Side-chain swaps in an antibody Fv against an Xre family transcriptional regulator

The target was a bacterial Xre family transcriptional regulator: MSNHNIAFGSFIEKRRKAKQLSMRKMAKLLGITPAYLSDIEKGRRYAPDKEKLFEISRILVLSEEERDEMFDLAGQTKGEIPPDLQEYIINKDIVKIALRIANKNNASDKDWEVFIKNLMKNQ

The starting Fv, with its heavy (H:) and light (L:) chains each numbered sequentially: VH: QVQLQESGPGLVKPSQTLSLTCSFSGFSLTTGKVAVGWIRQPSGKGLEWLAHISGDDMKVYNPSLKSRLTISKDTSKNQVSLKITSVTAADTAVYFCARILKNRRGPASWGQGTLVTVSS VL: DIQMTQSTSSLSASVGDRVTITCRASQSVYSRLNWYQQKPGKAVKLLIYWADDLESGVPSRFSGSGSGTDYTLTISSLQQEDFATYFCQQGRKESLTFGQGTKLEIK

Predicted complex (target, then binder):
Amino acid sequence: MSNHNIAFGSFIEKRRKAKQLSMRKMAKLLGITPAYLSDIEKGRRYAPDKEKLFEISRILVLSEEERDEMFDLAGQTKGEIPPDLQEYIINKDIVKIALRIANKNNASDKDWEVFIKNLMKNQ
Amino acid sequence: QVQLQESGPGLVKPSQTLSLTCSFSGFSLTTGKVAVGWIRQPSGKGLEWLAHISGDDMKVYNPSLKSRLTISKDTSKNQVSLKITSVTAADTAVYFCARILKNRRGPASWGQGTLVTVSS
Amino acid sequence: DIQMTQSTSSLSASVGDRVTITCRASQSVYSRLNWYQQKPGKAVKLLIYWADDLESGVPSRFSGSGSGTDYTLTISSLQQEDFATYFCQQGRKESLTFGQGTKLEIK
Repeated sequence: MSNHNIAFGSFIEKRRKAKQLSMRKMAKLLGITPAYLSDIEKGRRYAPDKEKLFEISRILVLSEEERDEMFDLAGQTKGEIPPDLQEYIINKDIVKIALRIANKNNASDKDWEVFIKNLMKNQ
Repeated sequence: QVQLQESGPGLVKPSQTLSLTCSFSGFSLTTGKVAVGWIRQPSGKGLEWLAHISGDDMKVYNPSLKSRLTISKDTSKNQVSLKITSVTAADTAVYFCARILKNRRGPASWGQGTLVTVSS
Repeated sequence: DIQMTQSTSSLSASVGDRVTITCRASQSVYSRLNWYQQKPGKAVKLLIYWADDLESGVPSRFSGSGSGTDYTLTISSLQQEDFATYFCQQGRKESLTFGQGTKLEIK
């Protein structure tokens, strides 16, 4: 078991139990076996794919913050960029350009905060 | 013009359920970018956020109080309601309703507050 | 949860003074930091959001600064109407938290 698999599994188990969902009921809603869900929660398997992660988010009624955390943890189980961000980055050259420039210039947290603020300010 | 007005019972006996209503105008509660929520302030003390509900019906609760709180909205009446169960003297406070904006990361407009006293 | 600490609970000053009020977060909030003004019998007023952006209608004598865990509200030339209690609030987490407040009193 890796520490990353354990962190993801614990995240899921805690929230399943907070919703008072049995392992069997949640597995049925996801279309998987209870044994497979148990292995995920105990950290014996990598996180499931992006589509299953969205289903988990819906079933557990995750907040925006909780959903972001789940995807971050899922990416960590495989040593990958979070699954919800992969397609966005792969298909947008301007994003890759921005990330390369930011890396080369050692962009600070403040630089990124200004960018984020500009994206959100007029909403 | 944005307005929020709290309505509450004034006095509640211990162990009862406290019900609060926020009536608002001048904005729409229809998207996830806007929420209406509740903050309270015991006499001479600081501000404590309780819960909020966004236009897309996402609810967020203060974790330390979550088991006692229920927030809901009635979009047709432009109202948001909060219930707090099993009240004690520690729940005595001024209760504020607020418009919470995603692009402000917090309350942007507040009501005047309503005092609720829990007393036997 | 992120704890917000305002180490000064009250501060005495005179009209015309430059006043600073500080706020410390228990972990970085990445400029998701608001300042509020509270007067008795009045609605609480948002002054500053995103650490340093002035809310519409707020006088330019108010300004905010800081990053990471340490933030400051400054009033450049104190006016009679500025005597109030000031709160900081973090918005990094969905669980919003406030500082305990700093009461600004006339000297």

Every structure and outcome here came from comparing computed predictions, and none was measured.

The first variant was H:Met58→Val + H:Lys102→Thr. In the starting design, H:Met58 in CDR-H2 rested against the target's Ser63, while H:Lys102 in CDR-H3 formed a salt bridge with target Glu64 and lay against Met120. Judged against the parent, meaning the best design so far, the predicted hold on the target was neither firmer nor looser. Valine still met Ser63 and threonine still met Met120, but the salt bridge was gone. Either both swaps mattered little or their effects cancelled, and neither was kept.

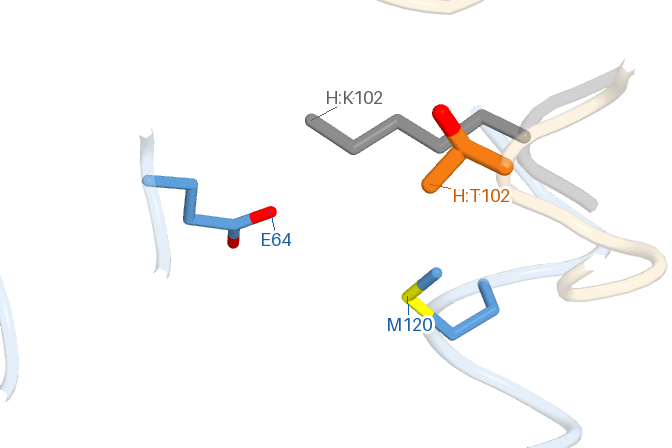
H:Lys102→Thr beside Glu64 and Met120, with the old side chain in gray, the new one in orange and the target's residues in blue. These views use one predicted model apiece and draw its polar contacts as dashes; the discussion ignores those that don't recur across predictions.

Next came H:Lys102→Thr + L:Glu94→Asp, which replaced the same lysine along with a glutamate in CDR-L3. L:Glu94 had hydrogen-bonded to target Ser63 and sat against Glu65, with hydrogen bonds involving each partner's backbone. With these swaps in place, predicted binding was far weaker than the parent's. No reliable binding pose emerged, so there were no new contacts to read. Shortening two side chains that reached the same stretch of the target may have removed too much support at once.

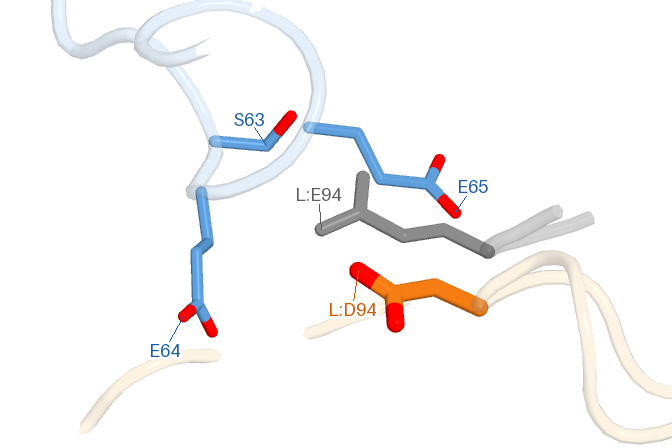
L:Glu94→Asp with target Ser63, Glu64 and Glu65.

H:Met58→Val was then tried alone, at the position touching target Ser63. Its predicted affinity rose above the parent's, and it became the new parent. Valine kept the Ser63 contact, while H:Lys33 lost touch with target Gln123, so the contacts did not explain the gain. The result did clarify the first variant: adding H:Lys102→Thr had erased this benefit, plausibly by giving up the salt bridge to target Glu64.

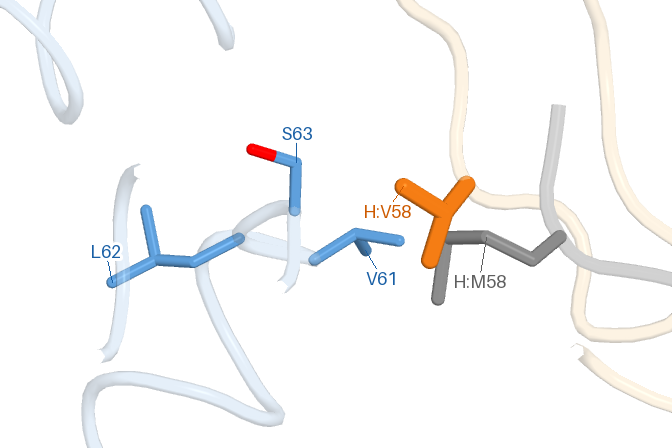
H:Met58→Val with target Val61, Leu62 and Ser63.

The following variant was H:Val58→Thr + L:Glu94→Phe. In the parent, the valine touched target Ser63, and the glutamate hydrogen-bonded to Ser63 and to the backbone of both Glu64 and Glu65. The modelled hold was far looser than the parent's, and the complex could not be placed with confidence. A phenylalanine side chain cannot make those hydrogen bonds, which made it the likelier culprit, although the threonine was not tested separately.

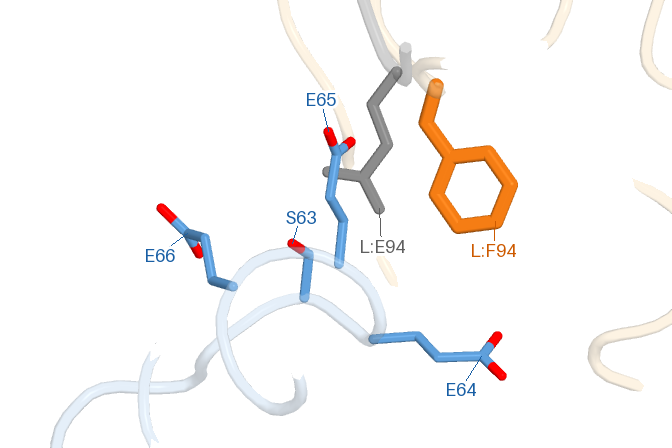
L:Glu94→Phe with target Ser63, Glu64, Glu65 and Glu66.

L:Ser31→Ala + L:Glu94→Leu changed two polar residues: the CDR-L1 serine that hydrogen-bonded to target Glu113, and the glutamate bound to target Ser63 through Glu65. With this pair in place, binding was predicted to be much weaker than for the parent. Again there was no trustworthy pose. Leucine is roughly as large as glutamate, so filling the space was probably not enough, but the lost serine hydroxyl could also have contributed.

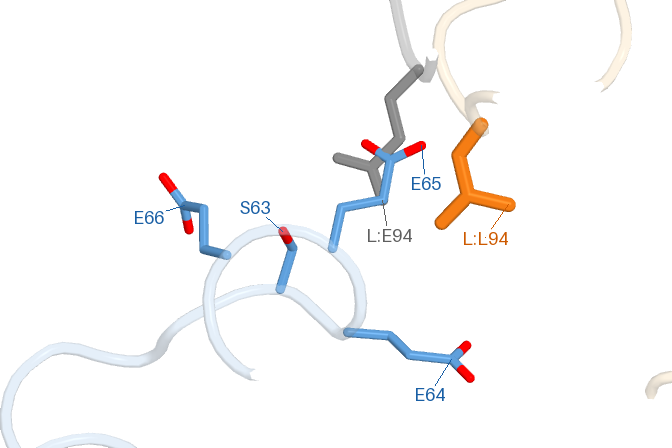
L:Glu94→Leu beside the target stretch from Ser63 to Glu66.

H:Lys102→Arg + L:Arg32→Met replaced the lysine that met target Glu64 and Met120, and a CDR-L1 arginine that only grazed target Ile116. Computed affinity climbed above the parent's, and both swaps were carried forward. H:Arg102 kept the salt bridge and the Met120 contact and added a hydrogen bond to target Gln123, while L:Met32 still only brushed Ile116. Arginine's longer reach and broad charged tip may suit this spot, though the gain could have come from either swap.

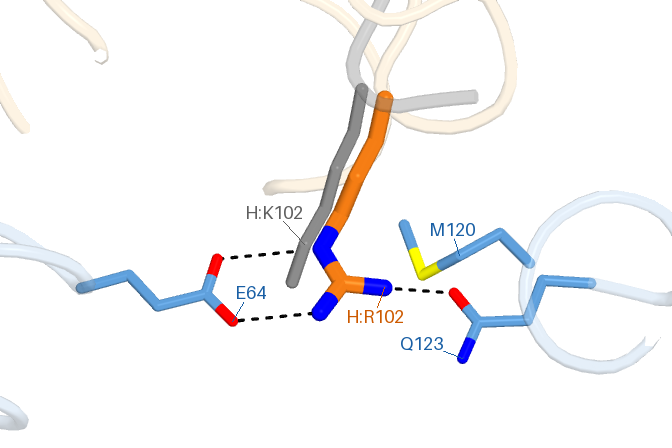
H:Lys102→Arg with target Glu64, Met120 and Gln123.

L:Asp53→Tyr + L:Glu94→Tyr put aromatic rings in place of two acids. L:Asp53 in CDR-L2 had formed salt bridges with target Lys117 and Lys121, and L:Glu94 had held target Ser63 and the adjoining backbone. Against the parent, the predicted grip was much looser. L:Tyr53 lay against both lysines without pairing with their charges. L:Tyr94 hydrogen-bonded to target Glu64 but gave up the bonds to Ser63 and the target backbone, and H:Arg102 lost target Met120 and Gln123. Bulk seemed a poor substitute for the acids' polar contacts at one or both sites.

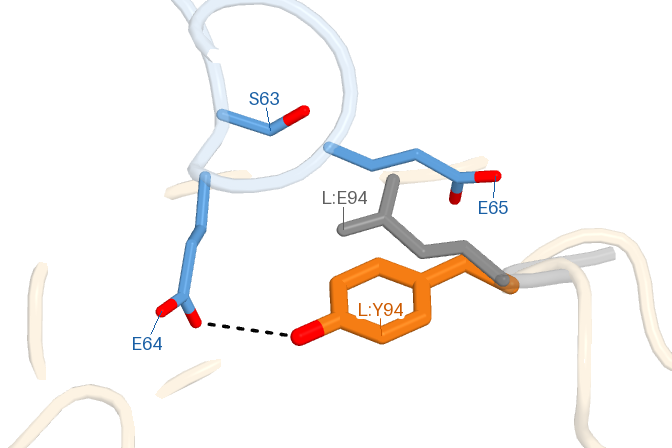
L:Glu94→Tyr with target Ser63, Glu64 and Glu65.

H:Val60→Asn + L:Glu94→Tyr paired the same glutamate swap with a change to a CDR-H2 valine that just skimmed target Ser63. With both in place, modelled binding was far weaker than the parent's. H:Asn60 made no lasting contact, and L:Tyr94 leaned on target Glu64 and Glu65 without bonding to Ser63 or the target backbone. The salt bridges from H:Arg102 to Glu64 and from L:Lys93 to Glu65 also disappeared. Tyrosine was common to this variant and the previous one, suggesting that its ring unsettled the patch.

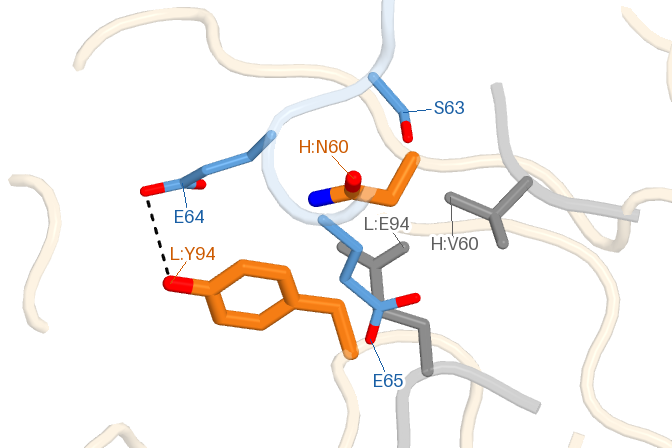
L:Glu94→Tyr and H:Val60→Asn with target Ser63, Glu64 and Glu65.

In H:Arg105→Ile + L:Glu94→Arg, the first swap replaced a CDR-H3 residue that hardly reached target Met120. The second reversed the charge of a glutamate that, for all its hydrogen bonds, sat close to the similarly negative target Glu65. Predicted affinity sank far below the parent's. H:Ile105 stayed marginal. L:Arg94 formed a salt bridge with target Glu64, but H:Arg102 lost its own bridge to that residue, and the bonds to target Ser63 and the neighboring backbone vanished. Those hydrogen bonds apparently mattered more than matching the patch's charge.

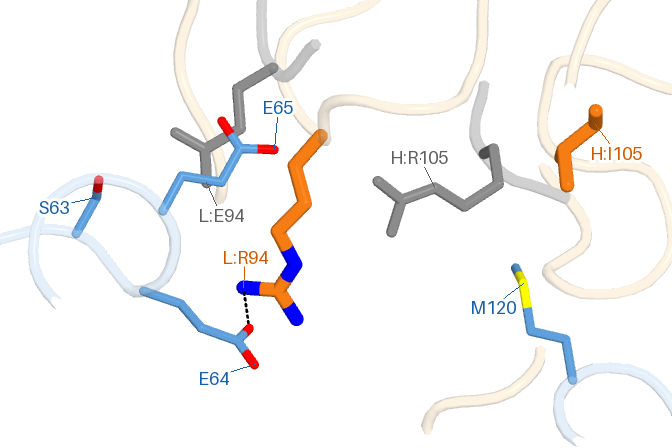
L:Glu94→Arg and H:Arg105→Ile with target Ser63, Glu64, Glu65 and Met120.

L:Lys93→Arg changed the CDR-L3 lysine that formed a salt bridge with target Glu65. The computed hold was no firmer or looser than the parent's, so lysine stayed. Arginine preserved the bridge and added packing against Glu65, while H:Arg102 lost its hydrogen bond to target Gln123. Either positive side chain seemed to serve here.

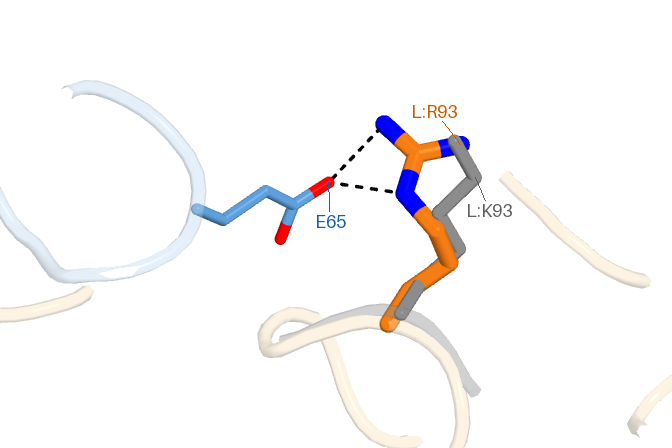
L:Lys93→Arg with target Glu65.

H:Val60→Thr + L:Ser31→Phe altered the valine at the edge of target Ser63 and the serine bonded to target Glu113. With these swaps, binding was expected to be far weaker than for the parent. The prediction settled on no dependable pose. Phenylalanine removes a hydroxyl and puts a large nonpolar ring beside a charged residue, a likelier cause than the similarly sized threonine, though the two were not separated.

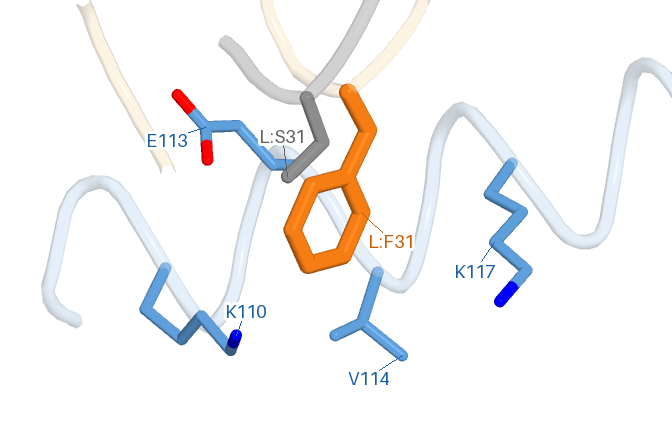
L:Ser31→Phe with target Lys110, Glu113, Val114 and Lys117.

L:Glu94→Asp, now alone, kept the charge but took one carbon out of the side chain that bonded to target Ser63 and the backbone of Glu64 and Glu65. Predicted affinity fell below the parent's. Aspartate still reached Ser63 but lost the bonds to the target backbone, and H:Arg102 let go of target Gln123. Glu64 and Glu65 begin a helix, where exposed backbone NH groups commonly welcome a carboxylate. Glutamate was probably long enough to reach them where aspartate was not.

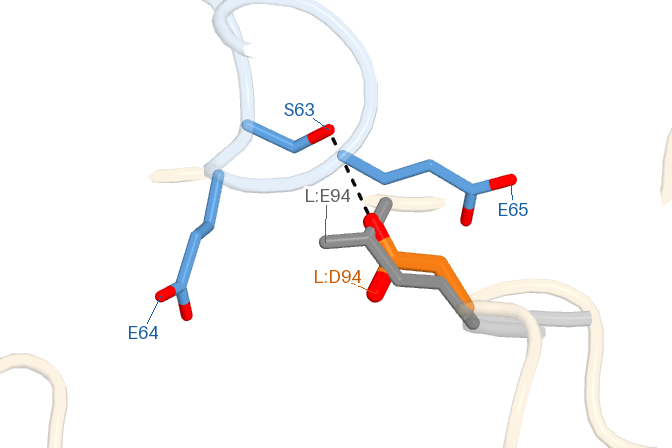
L:Glu94→Asp beside target Ser63, Glu64 and Glu65.

H:Arg102→Tyr replaced the arginine that bridged to target Glu64, lay on Met120 and hydrogen-bonded to Gln123. Compared with the parent, the modelled hold was looser. Tyrosine rested against Met120 and Gln123 but made no salt bridge, and H:Val58 lost target Ser63. New contacts from H:Lys33 and H:Asn103 near the target's C-terminus did not make up the difference. As with threonine earlier, the missing positive charge was the likely cost.

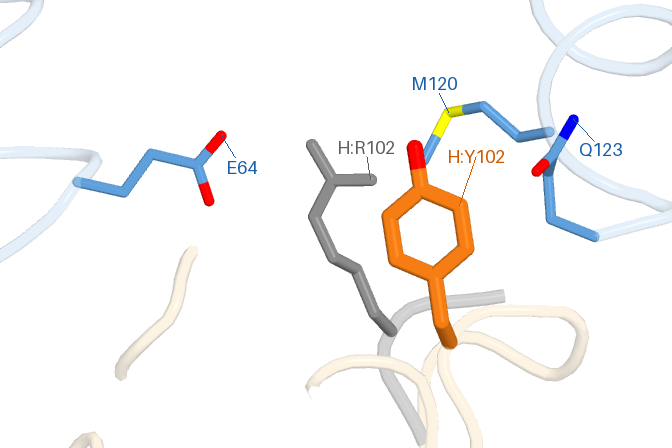
H:Arg102→Tyr with target Glu64, Met120 and Gln123.

H:Val58→Met + H:Val60→Ile changed two CDR-H2 valines, the first resting on target Ser63 and the second scarcely reaching it. With both in place, predicted binding was stronger than the parent's, and the pair was kept. H:Met58 now covered target Leu62 as well as Ser63, while H:Ile60 remained peripheral. The H:Arg102 bond to target Gln123 and the L:Lys93 bridge to target Glu65 were lost. Since valine had earlier beaten methionine at H:58, the preference there probably depended on its surroundings, or the isoleucine supplied the gain.

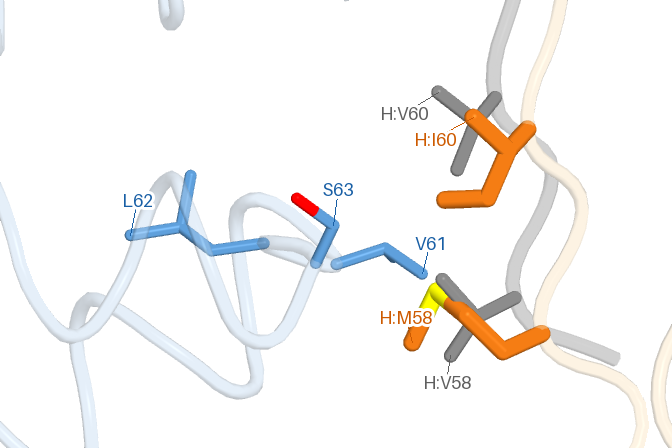
H:Val58→Met and H:Val60→Ile with target Val61, Leu62 and Ser63.

That variant was the best overall, differing from the start by H:Val60→Ile + H:Lys102→Arg + L:Arg32→Met. Its predicted binding was far better than the starting design's, with moderate confidence in the modelled interface.

Its sequence was: VH: QVQLQESGPGLVKPSQTLSLTCSFSGFSLTTGKVAVGWIRQPSGKGLEWLAHISGDDMKIYNPSLKSRLTISKDTSKNQVSLKITSVTAADTAVYFCARILRNRRGPASWGQGTLVTVSS VL: DIQMTQSTSSLSASVGDRVTITCRASQSVYSMLNWYQQKPGKAVKLLIYWADDLESGVPSRFSGSGSGTDYTLTISSLQQEDFATYFCQQGRKESLTFGQGTKLEIK

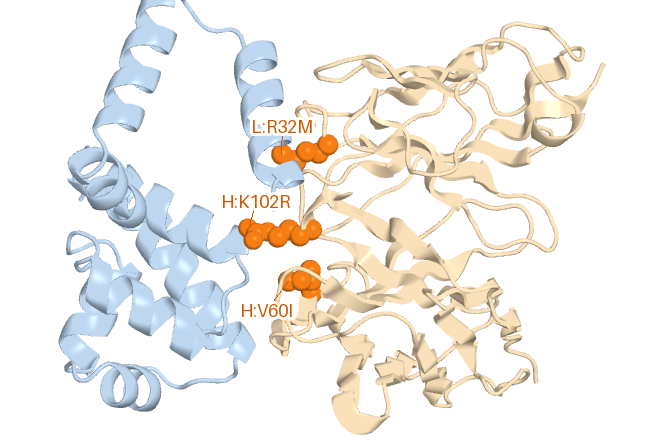
The whole final complex, with the target in pale blue, the binder in pale orange and the side chains that differ from the start as orange spheres.

Taken together, the predictions favored a binder that engaged two patches of the target. At Ser63 through Glu65, they favored glutamate at L:94 to reach the backbone, and a long positive side chain at H:102, arginine in the best design, to pair with Glu64 while lying on Met120. Nonpolar residues at H:58 and H:60 suited the edge near target Leu62 and Ser63, and L:93 accepted lysine or arginine.

Along the target helix from Glu113 to Lys121, the best design kept L:Tyr30 and the small, polar L:Ser31 at Glu113, and L:Trp50 across Ile116, Lys117 and Met120. L:Asp52 paired with Lys117, and L:Asp53 with both Lys117 and Lys121. Support here was less direct, since L:31 and L:53 were changed only alongside other swaps and the other three never were. The predictions argued most clearly against replacing L:Glu94, even with aspartate, and against removing the charge at H:102, and more tentatively against aromatic rings at L:31 or L:53.